# Replacements in a minibinder against DUF3168, trial by trial

The target is DUF3168, a protein domain from Gemmataceae.

Target sequence: MASIQEELRAALGADPALTTLVGDRIYPGEIPDDEDPTPWLYYAVPESVPFEALDSPTDVRSEVEFHSLADTYATAKAVIDAVLRVVEGYRGDVLRSAFWDGTSEETTEDGYHHVVRMTVWWVKS

Starting binder sequence: MERFRRMSPEEKKRYLRQAPFLGKRTREELLRAIDEGDLDKQEEIVDKMPMIKILFEYFLRRFQ

Computed backbone of the complex, before any changes:
Amino acid sequence: MASIQEELRAALGADPALTTLVGDRIYPGEIPDDEDPTPWLYYAVPESVPFEALDSPTDVRSEVEFHSLADTYATAKAVIDAVLRVVEGYRGDVLRSAFWDGTSEETTEDGYHHVVRMTVWWVKS
Amino acid sequence: MERFRRMSPEEKKRYLRQAPFLGKRTREELLRAIDEGDLDKQEEIVDKMPMIKILFEYFLRRFQ
């Protein structure tokens, strides 16, 4: 049974533009202990709210954060733009819709960190 | 990292157990360094992974 993290991973990993940038470095929930080369993409689901019904499957609203880490602004942005394109248009058996909530961009001495936040609606079986 | 340095050992452990991005080995190494009171080791573990450090500080700023 697929989770929203598994459906998202599959959708992101199927996109040629995104995989050209990050390869297979798309990390749901947890990052490998040995830091991989940039760019890479991390995402997590910090909040989920169920909307229970008596005679239908439970709808769930989740907040999803996608984190792009890269050595350049252009690359960090290209990764985030690809994530938005893939996720906003994605419709599957479990994940039903996704809405862009906002983007933040941060430059540090170590690199570029772009975050896109999305509201995702999915069905718990 | 300055906020993390000033946190009590119990606050540090609560943060580490709640930090979603950390790999299991890294989390265990940090927890052990906290138990040993080794502040230099705690910083060393994070500093050697600069992009993970960016996430570490991002989530720390949001930690209560």

Every structure and every binding outcome below is a computer prediction; none has been measured in a laboratory.

Trial 1. The starting design is the first running best, and the replacement is Y58P, in the binder's last helix. The variant is predicted to bind far worse, so the starting design stays. Tyr58 hydrogen-bonds to the target's Glu65 and Arg117 and lies against His67, His113 and Val115. With Pro58 the model finds no reliable placement on the target. Proline lacks both the hydroxyl and the aromatic ring, and it fits poorly within a helix, so the damage probably involves shape as well as lost contacts.

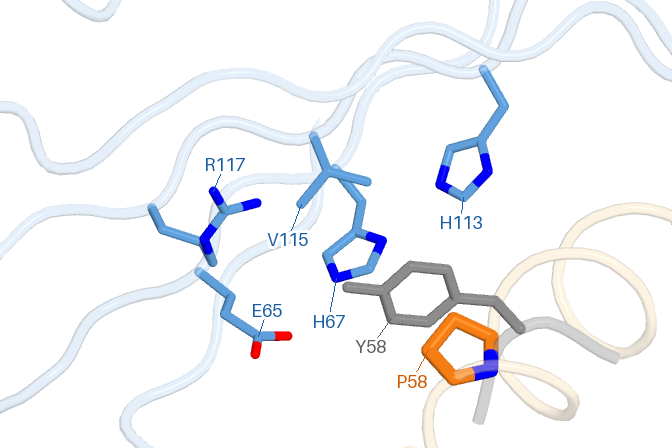
Y58P on the binder, with the target's Glu65, His67, His113, Val115 and Arg117. Only one of the repeated predictions is pictured each time, with dashes for its possible hydrogen bonds; the discussion ignores those that don't recur across predictions.

Trial 2. M51L changes a residue near the start of the same helix. It is expected to reduce affinity, and the running best is kept. Met51 touches the target's Glu35, Thr38, Trp40, Leu69, Asp110 and Gly111, and its backbone hydrogen-bonds to Glu35. Leu51 keeps only Trp40 and Leu69, while the binder's Ile54 loses Gly111. Leucine is just as greasy, so the likelier problem is the smaller contact area.

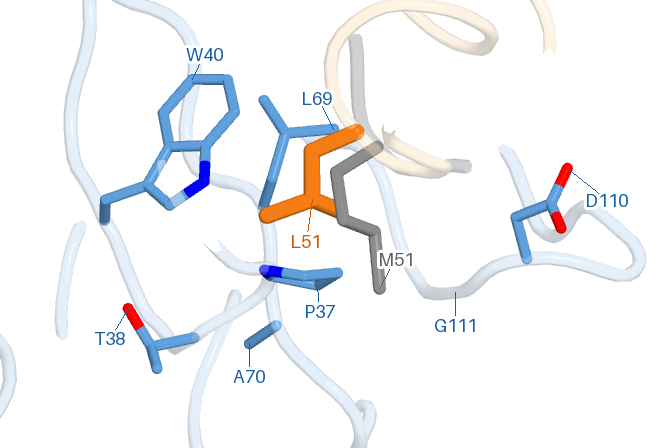
M51L on the binder, with the target's Pro37, Thr38, Trp40, Leu69, Ala70, Asp110 and Gly111.

Trial 3. L55S falls in the middle of the last helix. This variant is predicted to bind far worse and is dropped. Leu55 nestles among the target's Trp40, Tyr42, His67 and Leu69, a largely aromatic and hydrophobic patch. Once serine takes its place, no dependable pose remains. A small polar side chain cannot fill the space leucine occupied, which plausibly explains the loss.

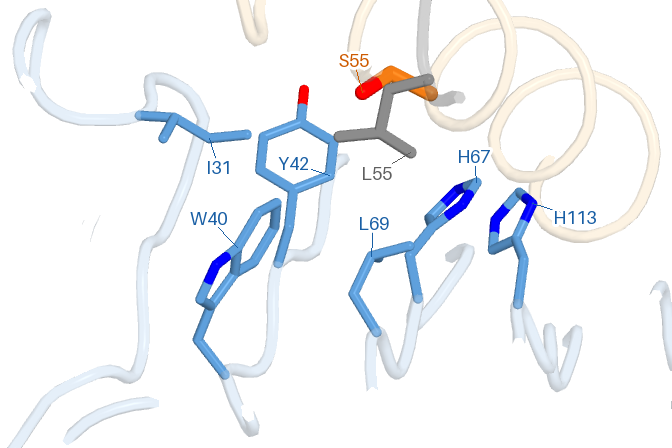
L55S laid onto the earlier design's pose, with the target's Ile31, Trp40, Tyr42, His67, Leu69 and His113.

Trial 4. M51Y returns to position 51 with an aromatic side chain. Predicted affinity is essentially unchanged, so the running best carries on without it. Met51's contacts with the target's Glu35, Asp110 and Gly111 disappear, as does the backbone hydrogen bond to Glu35. In exchange, Tyr51 touches Pro37 and Ala70, keeps Thr38, Trp40 and Leu69, and hydrogen-bonds to the backbone of Asp71. The new contacts seem to offset the lost ones.

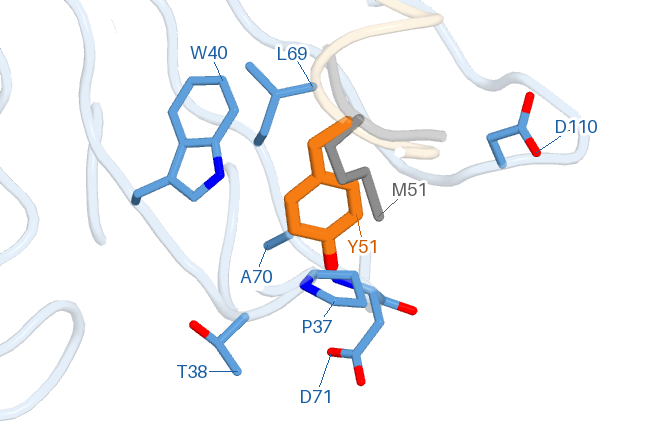
M51Y on the binder, with the target's Pro37, Thr38, Trp40, Leu69, Ala70, Asp71 and Asp110.

Trial 5. P50Y alters the first turn of the last helix. The change is expected to reduce affinity sharply, and it is not kept. Pro50 has a single neighbor on the target, Asp110, yet the tyrosine variant has no pose the model trusts. Losing one contact hardly accounts for so large a drop. Tyrosine is much bulkier and may not fit here, but the contacts do not settle the matter.

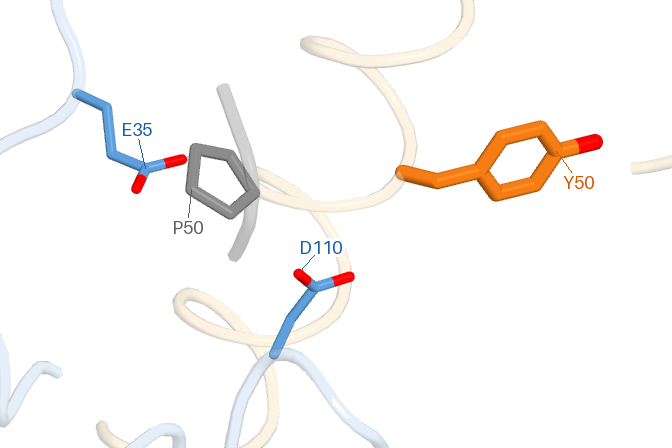
P50Y laid onto the earlier design's pose, with the target's Glu35 and Asp110.

Trial 6. R25K exchanges one positively charged residue for another in the binder's third helix. It is predicted to bind about as well as the running best, which therefore stays. Arg25 rests on the target's Asp33, hydrogen-bonds to it through its backbone, and forms a salt bridge with Asp34. Lys25 retains both Asp33 contacts but not the salt bridge. The preserved positive charge near these acidic residues may be why so little changes.

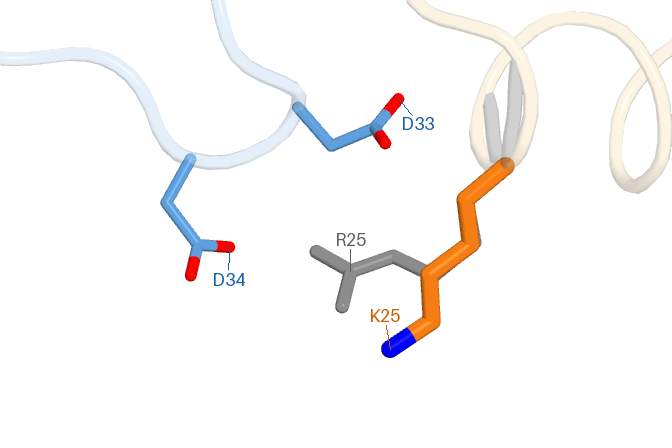
R25K on the binder, with the target's Asp33 and Asp34.

Trial 7. M51I tests a branched hydrophobic side chain at position 51. The variant is predicted to bind worse and is set aside. Ile51 meets the target's Tyr27, Ile31, Asp36 and Trp40, giving up Met51's other neighbors and the backbone hydrogen bond to Glu35. Elsewhere, the binder's Met49 gains Asp33 and Asp34, and Lys53 gains a salt bridge with Glu109. Against that, Arg25 loses its salt bridge with Asp34, Ile54 loses Gly111 and Leu55 loses Leu69. The branched side chain appears to settle differently, and the gains do not make up for the losses.

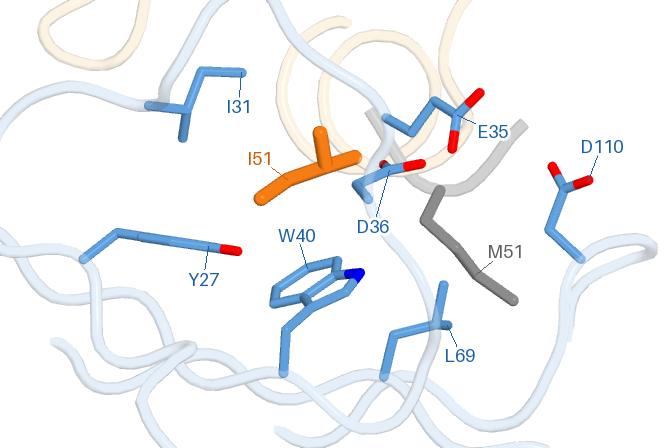
M51I on the binder, with the target's Tyr27, Ile31, Glu35, Asp36, Trp40, Leu69 and Asp110.

Trial 8. L22R places a charged residue in the loop before the third helix. It is predicted to bind far worse, leaving the running best in place. Leu22 only grazes the target's Glu30 and Ile31, but with Arg22 the modelled complex has no convincing arrangement. Such slight contacts do not explain so large a loss, and a positive charge near Glu30 might even have been thought helpful. Leucine may matter to the binder's own fold, though nothing here shows that.

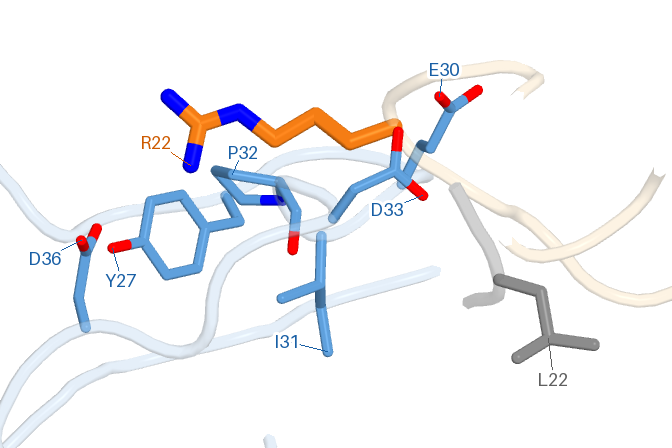
L22R laid onto the earlier design's pose, with the target's Tyr27, Glu30, Ile31, Pro32, Asp33 and Asp36.

Trial 9. I52F enlarges a hydrophobic residue early in the last helix. The result is a predicted loss of affinity, and the design is not carried forward. Ile52 sits against the target's Ile31, Glu35 and Trp40, with a backbone hydrogen bond to Glu35. Phe52 merely brushes Ile31, and the whole pose shifts. Phe21 loses its backbone hydrogen bond to Tyr42, and Arg25 loses its contacts with Asp33. Met49 gains Ile31 and Asp33, and Pro50 gains Glu35, but this is not enough. The larger ring probably does not fit where isoleucine did.

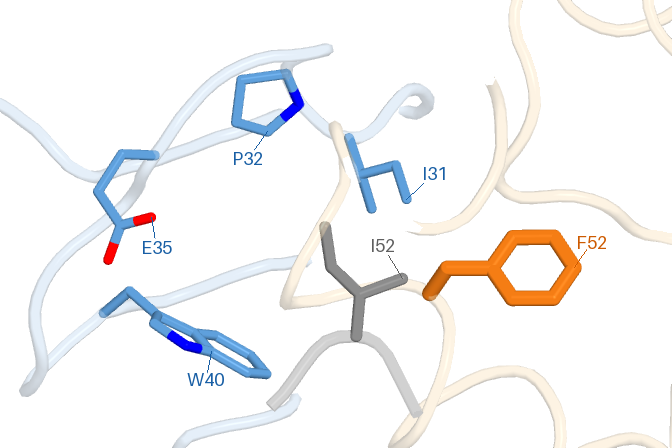
I52F on the binder, with the target's Ile31, Pro32, Glu35 and Trp40.

Trial 10. M49R replaces a loop residue just ahead of the last helix. It is predicted to bind better and becomes the running best. Met49 touches only the target's Glu35. Arg49 forms a salt bridge with Glu35, packs against Asp34 as well, and hydrogen-bonds to the backbone of Pro32, Asp33 and Asp34. Pro50 now reaches Glu35, and Met51 reaches Tyr27 and Ile31. The hydrogen bonds of Arg25 and Thr26 to Asp33 are lost. A positive charge suits this acidic stretch, which likely outweighs those losses.

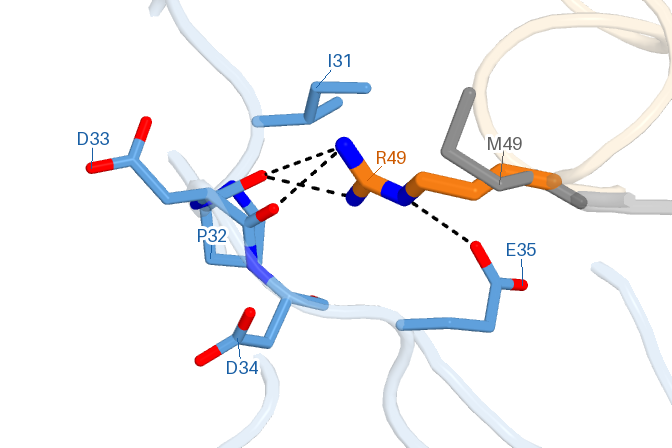
M49R on the binder, with the target's Ile31, Pro32, Asp33, Asp34 and Glu35.

Trial 11. M51N, now alongside Arg49, puts a polar side chain at position 51. Predicted affinity stays about level, so the running best is unchanged. Met51 here touches the target's Tyr27, Ile31, Pro32, Glu35 and Trp40. Asn51 keeps Glu35 and Trp40, including the backbone hydrogen bond to Glu35, and its side chain adds hydrogen bonds to both residues and to the backbone of Asp36. Thr26 regains its hydrogen bonds to Asp33 and Ile54 touches Trp40, whereas Arg49 loses Asp34 and its bond to the backbone of Pro32. Polar contacts seem to stand in for the lost hydrophobic ones.

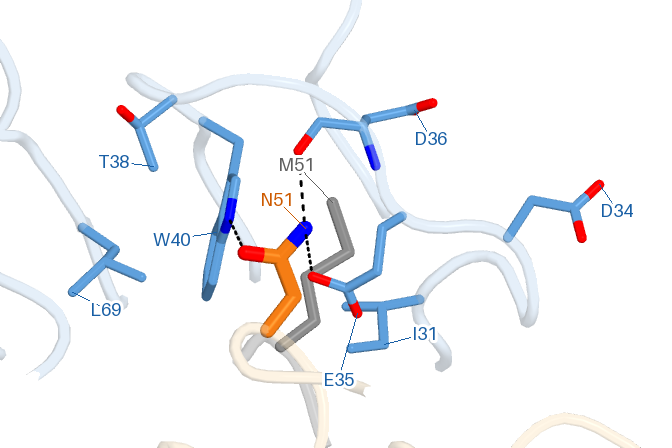
M51N on the binder, with the target's Ile31, Asp34, Glu35, Asp36, Thr38, Trp40 and Leu69.

Trial 12. M51Y is tried again, this time with Arg49 present. It is now predicted to bind far worse and is rejected. Tyr51 touches only the target's Ile31 and Trp40, and the backbone hydrogen bond to Glu35 is gone. Arg49 loses the same contacts as it did beside Asn51, so those losses alone cannot explain the drop. The difference may be that tyrosine gains no polar contacts of its own here.

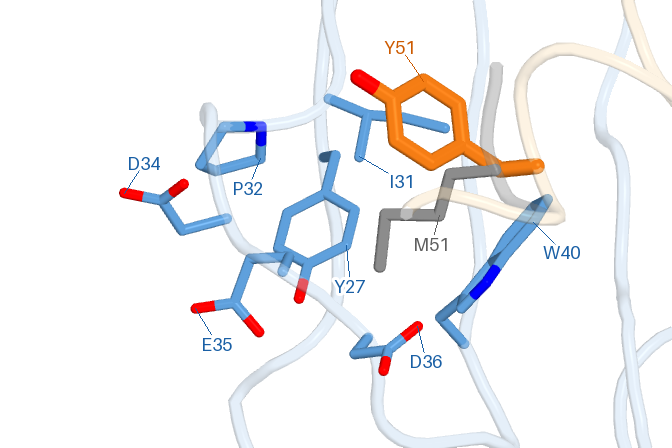
M51Y in the Arg49 background, with the target's Tyr27, Ile31, Pro32, Asp34, Glu35, Asp36 and Trp40.

Trial 13. R62T removes a positive charge near the end of the last helix. The variant is predicted to bind about equally well, and the running best remains. Arg62 makes only slight contact with the target's Glu65, and Thr62 has no lasting contact at all. Tyr58 also loses its contacts with Glu65, including a hydrogen bond. With so little resting on Arg62 in this design, a neutral result is unsurprising.

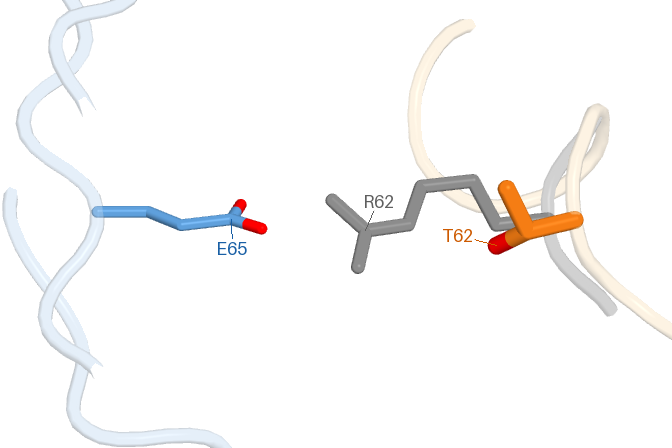
R62T on the binder, with the target's Glu65.

Trial 14. M51E introduces a negative charge at position 51. A large loss of affinity is predicted, and the replacement is discarded. Met51's hydrophobic contacts and its backbone hydrogen bond to the target's Glu35 give way to a complex with no credible pose. Glu51 would lie close to Asp34, Glu35 and Asp36, so repulsion between like charges is a reasonable explanation, especially since uncharged asparagine is tolerated.

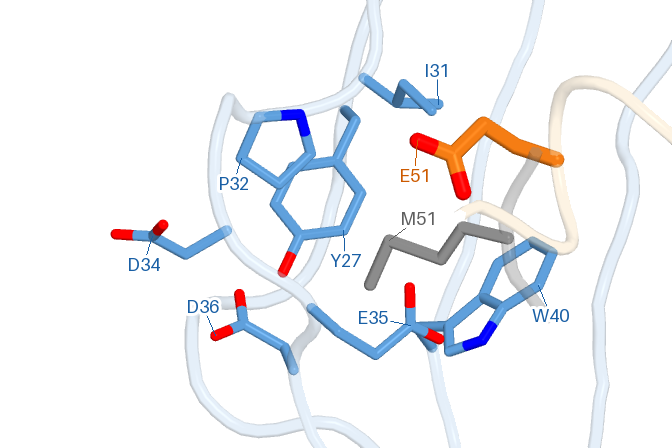
M51E laid onto the earlier design's pose, with the target's Tyr27, Ile31, Pro32, Asp34, Glu35, Asp36 and Trp40.

Trial 15. F59W swaps one aromatic residue for a larger one in the last helix. No real change in affinity is predicted, so Phe59 is retained. Phe59 lightly touches the target's Tyr42, Glu65 and His67, while Trp59 lies more firmly on Tyr42 and His67. At the same time, Arg49 trades its salt bridge with Glu35 for one with Asp36, and Pro50 loses Glu35. The firmer aromatic contact may be canceled by these shifts.

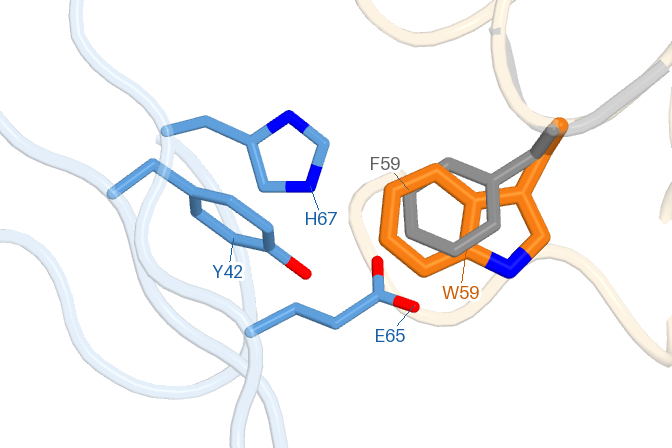
F59W on the binder, with the target's Tyr42, Glu65 and His67.

Trial 16. F21K puts a positive charge in the loop before the third helix. It is expected to enhance affinity, and the design with both Arg49 and Lys21 becomes the running best. Phe21 packs against the target's Tyr42 and bonds to it through its backbone; both contacts go. Lys21 keeps the backbone-to-backbone hydrogen bond with Ile31 and lies against Glu30, whose negative charge plausibly favors lysine. Nearby, Pro20 gains Ile31 and Tyr42, and Leu22 gains Ile31, though Tyr58 loses Glu65.

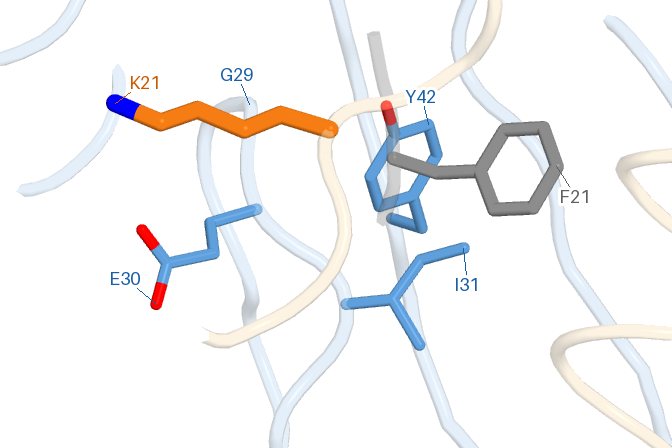
F21K on the binder, with the target's Gly29, Glu30, Ile31 and Tyr42.

Trial 17. R49Y takes the charge back out of position 49, with Lys21 in place. The variant is predicted to bind worse, and the running best stands. Arg49 has its salt bridge with the target's Glu35 and its hydrogen bonds to the backbone of Pro32, Asp33 and Asp34. Tyr49 only packs against Asp34 and Glu35. Lys21 gains a backbone hydrogen bond with Gly29 and Phe59 gains His67, but Leu22 loses Ile31 and Arg62 loses a salt bridge with Glu65. The missing positive charge is the likeliest reason.

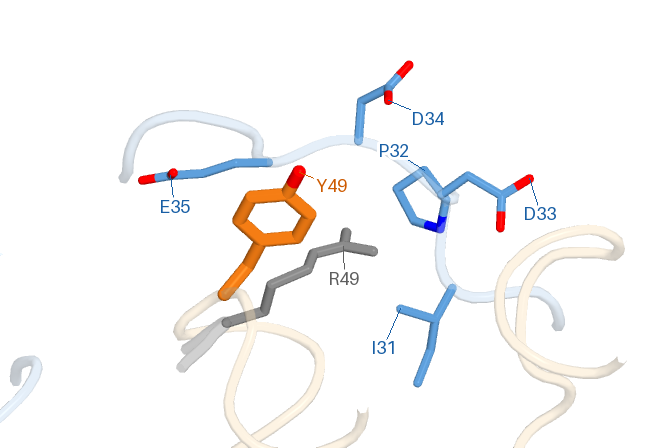
R49Y on the binder, with the target's Ile31, Pro32, Asp33, Asp34 and Glu35.

The overall best design is the starting binder with M49R + F21K, predicted to bind far better than the start.

Final binder sequence: MERFRRMSPEEKKRYLRQAPKLGKRTREELLRAIDEGDLDKQEEIVDKRPMIKILFEYFLRRFQ

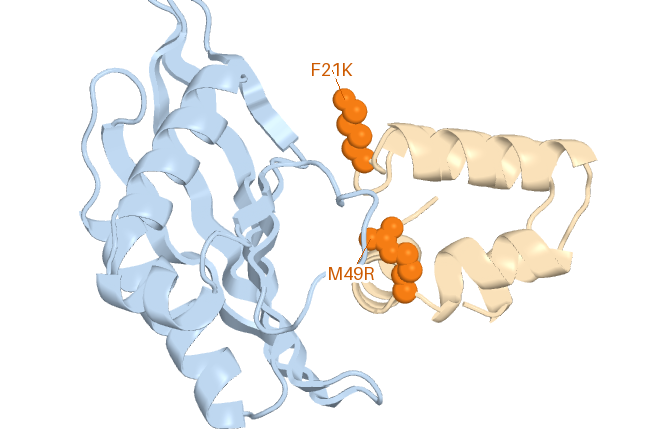
The whole final complex, with the target in pale blue, the binder in pale orange, and the replaced side chains at positions 21 and 49 as orange spheres.

## What this target wants from a binder

The predictions favor positive charge facing the target's acidic segment from Glu30 to Asp36. Arginine at position 49 is preferred to both methionine and tyrosine, and lysine at 21 to phenylalanine. At 25, arginine and lysine are predicted to do equally well.

Beside this segment lies a greasier surface that includes Ile31, Trp40, Tyr42 and His67. It favors leucine at 55 rather than serine, and isoleucine at 52 rather than phenylalanine. Tyrosine at 58 serves the neighboring patch of His67, His113 and Val115, where proline is best avoided.

Position 51 depends on its surroundings. Methionine is the safest choice, leucine and isoleucine are predicted to be weaker, and asparagine is tolerated beside Arg49. Tyrosine is neutral without Arg49 but strongly unfavorable with it, and glutamate is to be avoided.

Proline at 50 and leucine at 22 are also worth keeping: tyrosine and arginine, respectively, are predicted to be very costly there, for reasons the contacts leave open. Positions 59 and 62 look more forgiving, since tryptophan and threonine change little.